Engineer: The target is an unannotated Actinomycetes protein, possibly a single domain of it: MVDTDGQWFLYGRSDEAINVAGKRLGPSEVESVLVSDPAVAEAATVGVPHETKGEAVWCFWVPVDPEGEDVSPRLRELVAAELGRPFAPSRVVRVPALPKTRSAKILRRAVRAVAIGEDPGDLSSAENPESLEAIAQAIAASDQ

The starting design is a 63-residue minibinder: SPEEERLFKEFYKKFKEAVKRGASEEELFRMMFNFLKENGFNPYAKKYMREFKKMLRKYRKEQ

How does it sit?

Analyst: Structures and binding outcomes here all come from prediction, not lab measurement. Residues numbered above 100 are the target's; the others I discuss are the binder's. On helix 2, E26, F29 and F33 lie against the target helix bearing E133, A136 and Q137, while R30 forms a salt bridge with E133. In the following loop, N42 hydrogen-bonds to G117's backbone and Y44 nestles among V114, P120, L132 and A136. On helix 3, K46 meets I116, M49 meets A140, and K53 bonds to D143's backbone.

Engineer: Can I order E26Y, Y44Q and K46N without losing binding?

Analyst: No, predicted binding drops sharply. No reliable pose emerges. Glutamine probably cannot cover Y44's hydrophobic patch, though the changes beside Q137 and I116 may contribute. The start remains the incumbent.

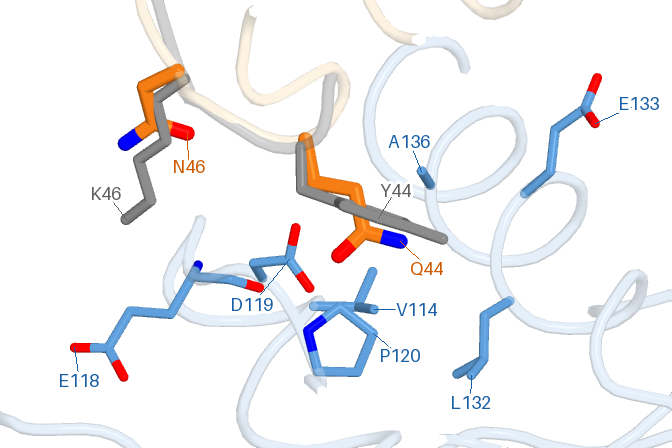
Y44Q and K46N near target V114, P120 and L132, with old side chains gray, new ones orange and target residues blue. In every panel, a dashed line is a polar contact in that particular model; the discussion ignores those that don't recur across predictions.

Engineer: Is F52Y with K53R worth synthesizing?

Analyst: Probably not; predicted binding looks unchanged, so the incumbent stays. Position 52 has no lasting contact either way. Arginine keeps the backbone bond and adds a salt bridge to D143, and F29 reaches E133, but M49 loses A140, perhaps cancelling the gains.

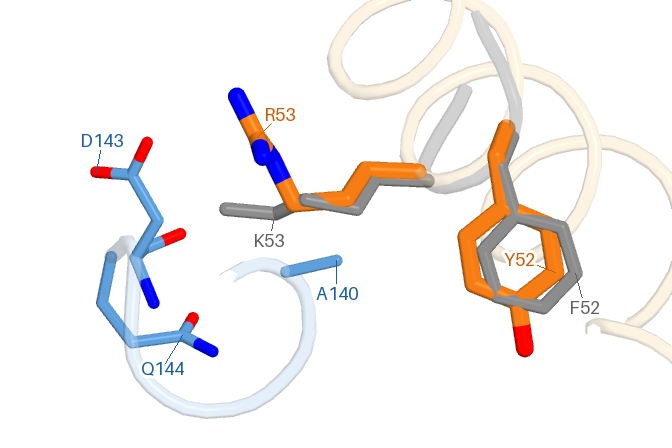
K53R and F52Y with target A140, D143 and Q144.

Engineer: Do F29T and F33A make it a weaker binder?

Analyst: Yes, much weaker in prediction, so both go. Both rings lying along the target helix are removed, and the pose becomes uncertain. The smaller side chains probably leave that surface uncovered.

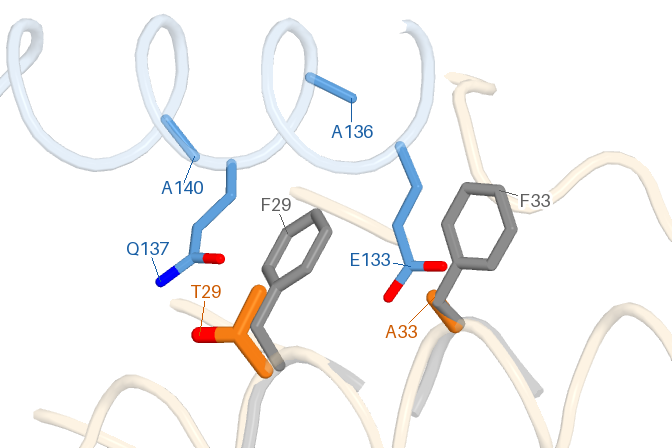
F29T and F33A beside target E133, A136 and Q137.

Engineer: E26D with N42A: keep or toss?

Analyst: Toss; computed binding worsens greatly. There is no trustworthy pose. Alanine lacks the amide to hydrogen-bond with G117, and the shorter aspartate may miss Q137; either could matter.

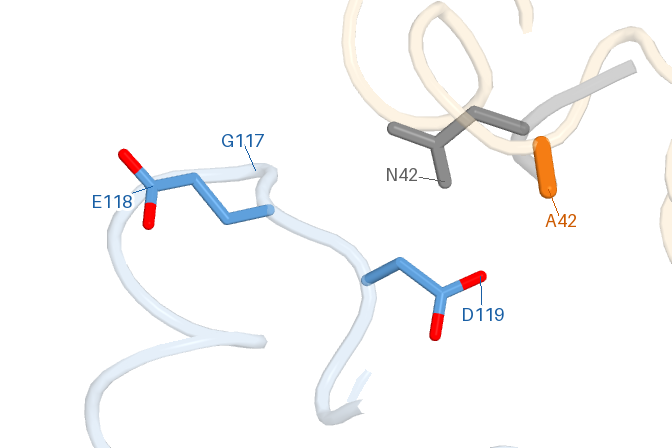
N42A beside target G117, E118 and D119.

Engineer: Can I safely order R30S, M32L and K46H?

Analyst: Yes, binding is predicted to improve greatly, making this the incumbent. Lysine only leaned on I116; histidine also lies against G117 and hydrogen-bonds to the backbones of A115 and G117. Its compact polar ring seems suited to exposed backbone where a helix ends. S30 swaps the E133 salt bridge for a hydrogen bond, and position 32 stays off the interface. F29 gains E133 and M49 gains I139. The three changes share the credit.

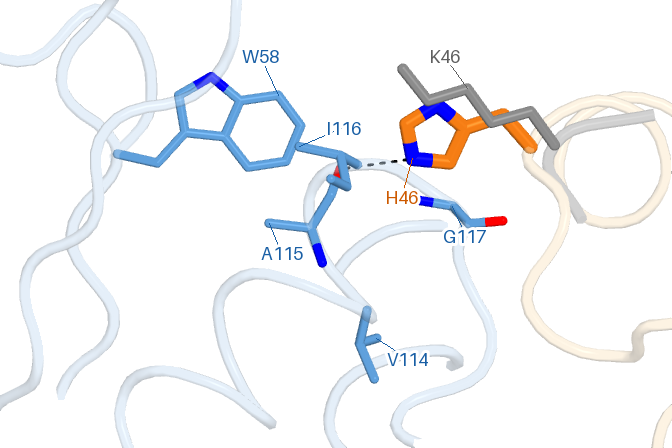
K46H beside target A115, I116 and G117.

Engineer: Would F29L, F33R and H46I be worth making?

Analyst: No, expect far weaker binding; the incumbent stands. The model cannot place this variant confidently. Isoleucine cannot make histidine's hydrogen bonds, and both rings on the target helix are gone, so the cause is unresolved.

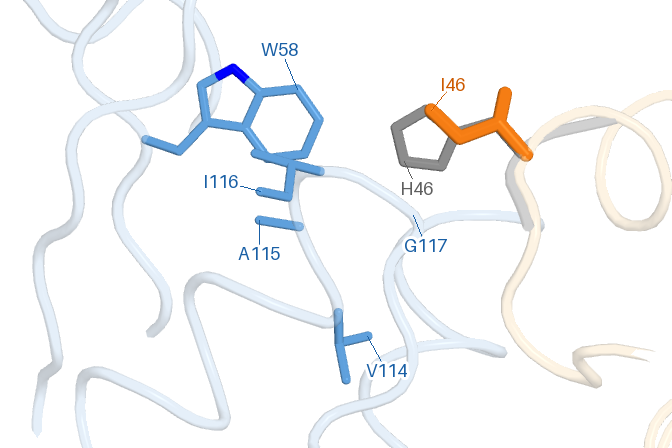
H46I beside target A115, I116 and G117.

Engineer: Do F29T and H46Y weaken binding?

Analyst: Yes, greatly in prediction, so neither stays. The pose is again unreliable. Threonine offers less surface to E133, A136 and Q137, while tyrosine may be too long to reproduce histidine's backbone bonds.

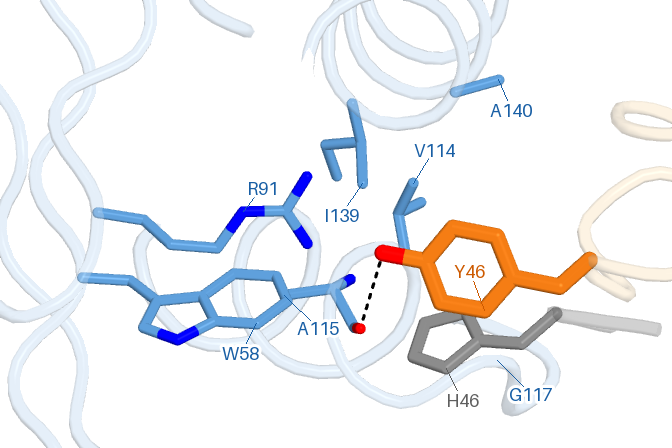
H46Y with target W58, V114, A115 and G117.

Engineer: Keep or toss E25H with N42F?

Analyst: Toss; modelled binding falls steeply. No dependable pose results. E25 only grazes Q137 and A141, so I suspect position 42 more: phenylalanine, like alanine, cannot supply the bond to G117. Neither round isolates that position, though.

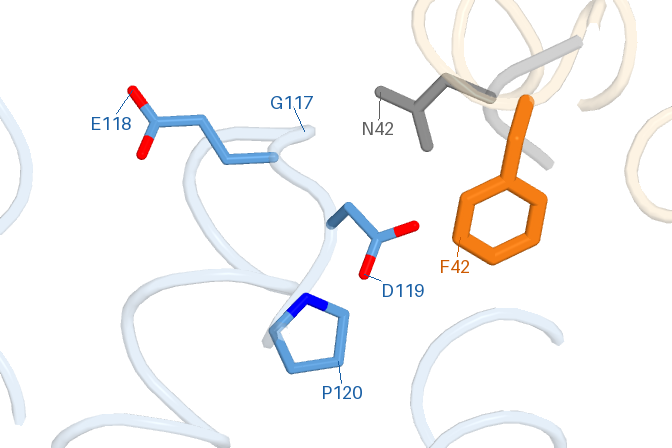
N42F beside target G117, E118 and D119.

Engineer: Can I order E25D and M49L without losing binding?

Analyst: Yes, predicted binding improves, and this becomes the incumbent. Leucine covers A136, I139 and A140, as methionine by now does; being less flexible, it may settle there more readily. D25 just brushes Q137, E26 loosens from Q137, and Y44 gains D119. These small shifts do not clearly explain the gain.

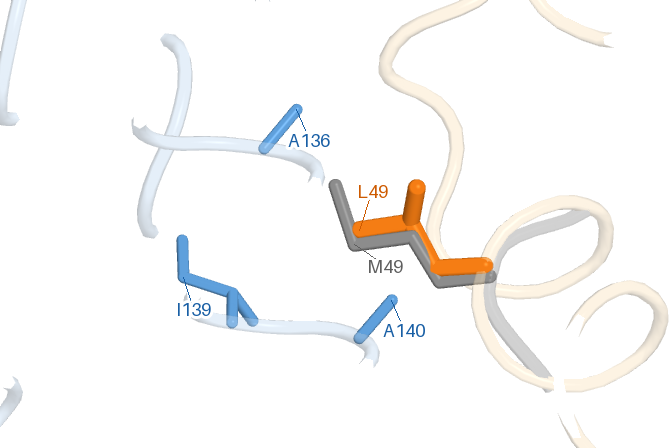
M49L against target A136, I139 and A140.

Engineer: Are D25V, E26Q and F29A worth synthesizing together?

Analyst: No, predicted binding is worse, so the incumbent holds. V25 reaches A141 and Q26 skims it, but A29 retains only Q137, losing E133 and A136. F33 picks up A136 and Q137, and K37 pairs with E133. Meanwhile, the S30 and N42 hydrogen bonds vanish and Y44 loses L132. Removing the ring plausibly lets the binder slip.

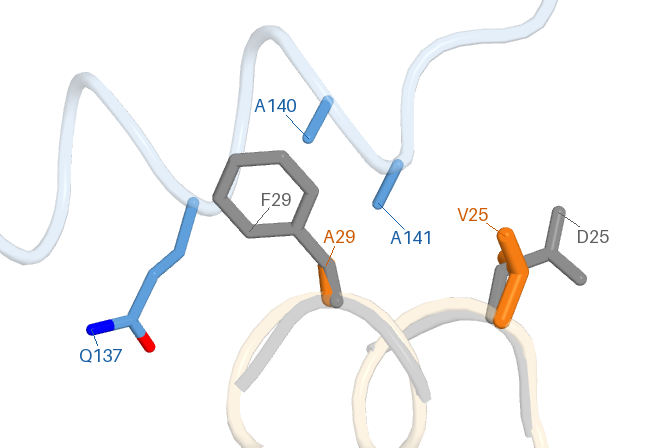
F29A and D25V near target Q137, A140 and A141.

Engineer: Would D25F, L49I and K53Y make it weaker?

Analyst: Yes, far weaker by prediction; all are dropped. The placement is too uncertain to read. Isoleucine branches nearer the backbone and may fit leucine's spot poorly. Tyrosine may forfeit K53's backbone bond, currently to S142, and F25 adds bulk at the rim.

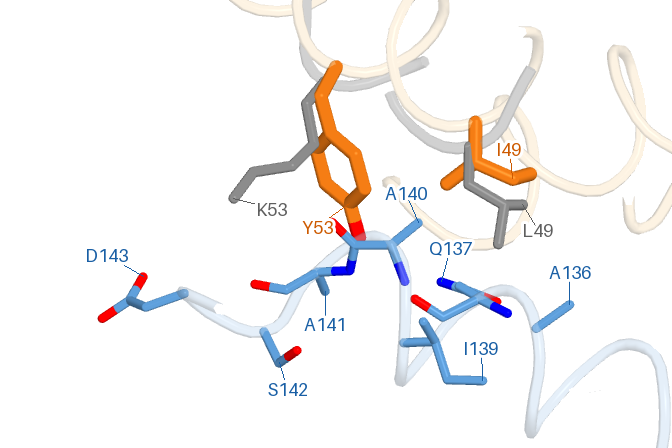
K53Y and L49I near target I139, A140 and S142.

Engineer: Y44D with L49A: keep or toss?

Analyst: Toss; expected binding is far worse. No convincing pose remains. Both changes strip hydrophobic surface from around A136, and aspartate would bring negative charge close to D119, which is probably unfavorable.

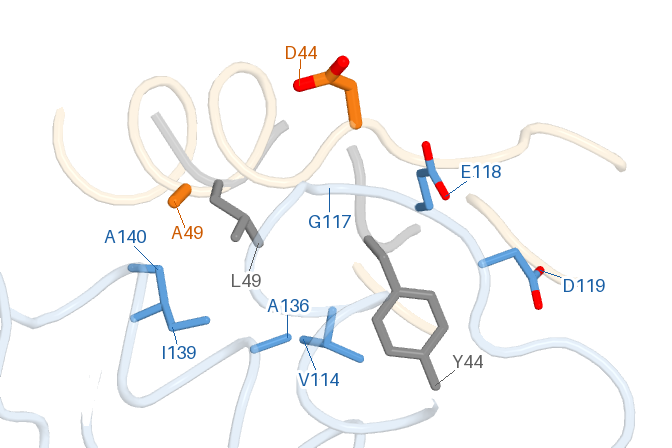
Y44D and L49A near target V114, D119, A136 and I139.

Engineer: Can I order H46K and K53R without a binding penalty?

Analyst: No, predicted binding drops, so the incumbent stays. Lysine at 46 keeps only I116, giving up the backbone bonds. Y44 loses D119, and L49 loses A136 and I139. R53 bonds to A140's backbone instead of S142's and rests against A140 and Q144, evidently without compensating.

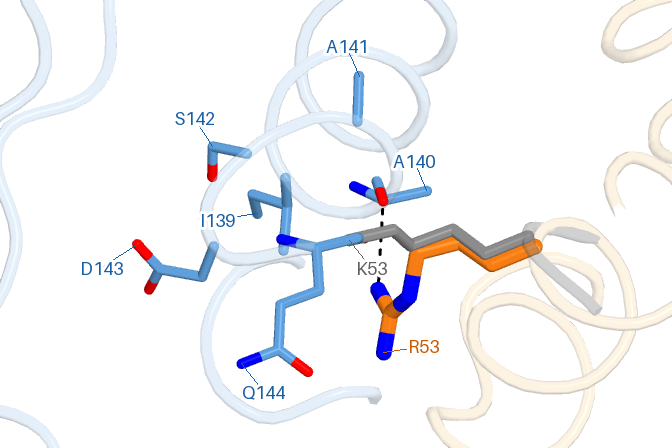
K53R near target A140, S142 and Q144.

Engineer: Is the S30R, L32M and H46K variant worth making?

Analyst: No, computed binding is much worse, and these reversions are discarded. R30 regains the E133 salt bridge and M32 stays clear of the target. K46 again lacks the backbone bonds, and Y44 and L49 lose the same contacts as last round. That repetition suggests histidine helps seat its neighbors, though positions 30 and 32 may matter too.

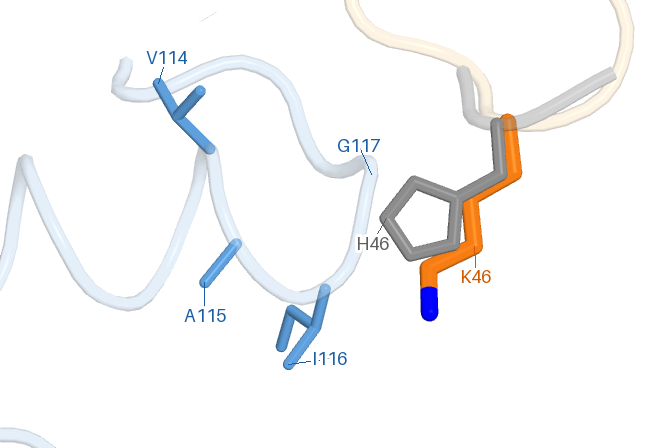
H46K beside target A115, I116 and G117.

Engineer: Do K13P and K53R weaken the binder?

Analyst: No, it is predicted to be stronger, and becomes the incumbent. R53 trades lysine's S142 bond for one to A140's backbone, lies against A140 and forms a salt bridge with D143. Its broad, charged tip suits such paired interactions, yet earlier combinations containing it brought no gain. Position 13, in helix 1, stays off the target. Proline usually disrupts helices, and contacts do not reveal its role here.

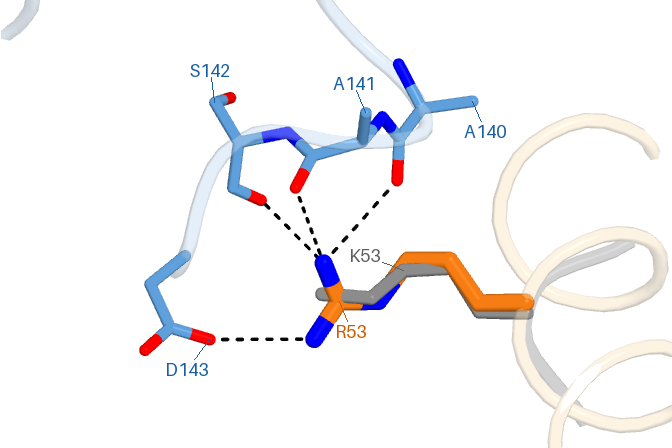
K53R near target A140, S142 and D143.

Engineer: E51L with F52Y: keep or toss?

Analyst: Toss; predicted binding worsens. Position 51 has no lasting contact, and either ring at 52 merely grazes A140. D25's backbone gains a hydrogen bond to Q137, but R53 loses its D143 salt bridge, suggesting an indirect cost.

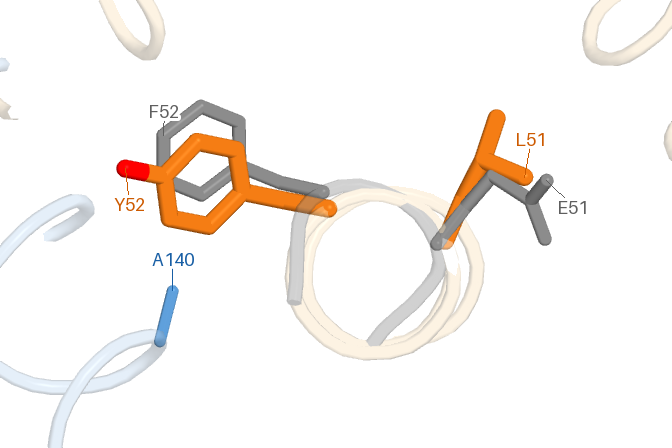
F52Y and E51L with target A140.

Engineer: Which design is best overall?

Analyst: The one carrying K13P, E25D, R30S, M32L, K46H, M49L and K53R. It has a confidently modelled interface and far better predicted binding than the start: SPEEERLFKEFYPKFKEAVKRGASDEELFSMLFNFLKENGFNPYAHKYLREFRKMLRKYRKEQ

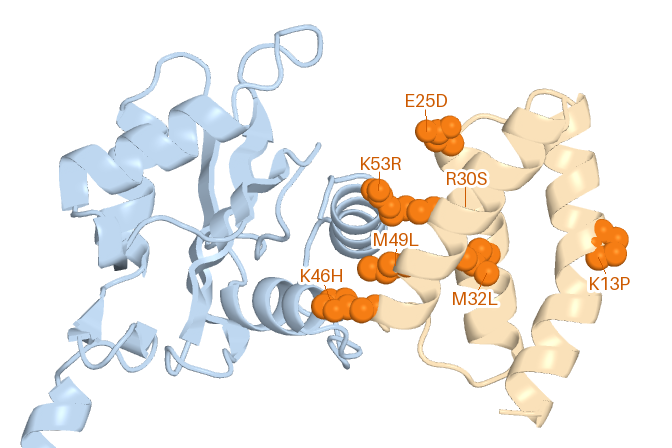
The final complex, target pale blue and binder pale orange, with side chains that differ from the start as orange spheres.

Engineer: What does this target want from a binder?

Analyst: The predictions favor hydrophobic cover edged with hydrogen bonds. The cover comes from aromatic F29 and F33 along the E133–Q137 stretch, Y44 among V114, P120, L132 and A136, and L49 over A136, I139 and A140. The bonds come from compact polar side chains, H46 and N42 to the backbone around G117 and S30 to E133, plus long, positive R53 reaching A140 and D143.

They disfavor shrinking those hydrophobic residues or making them polar, replacing N42 with a nonpolar residue, and putting lysine, isoleucine or tyrosine at 46. Every round combines changes, so each single-position preference remains an inference.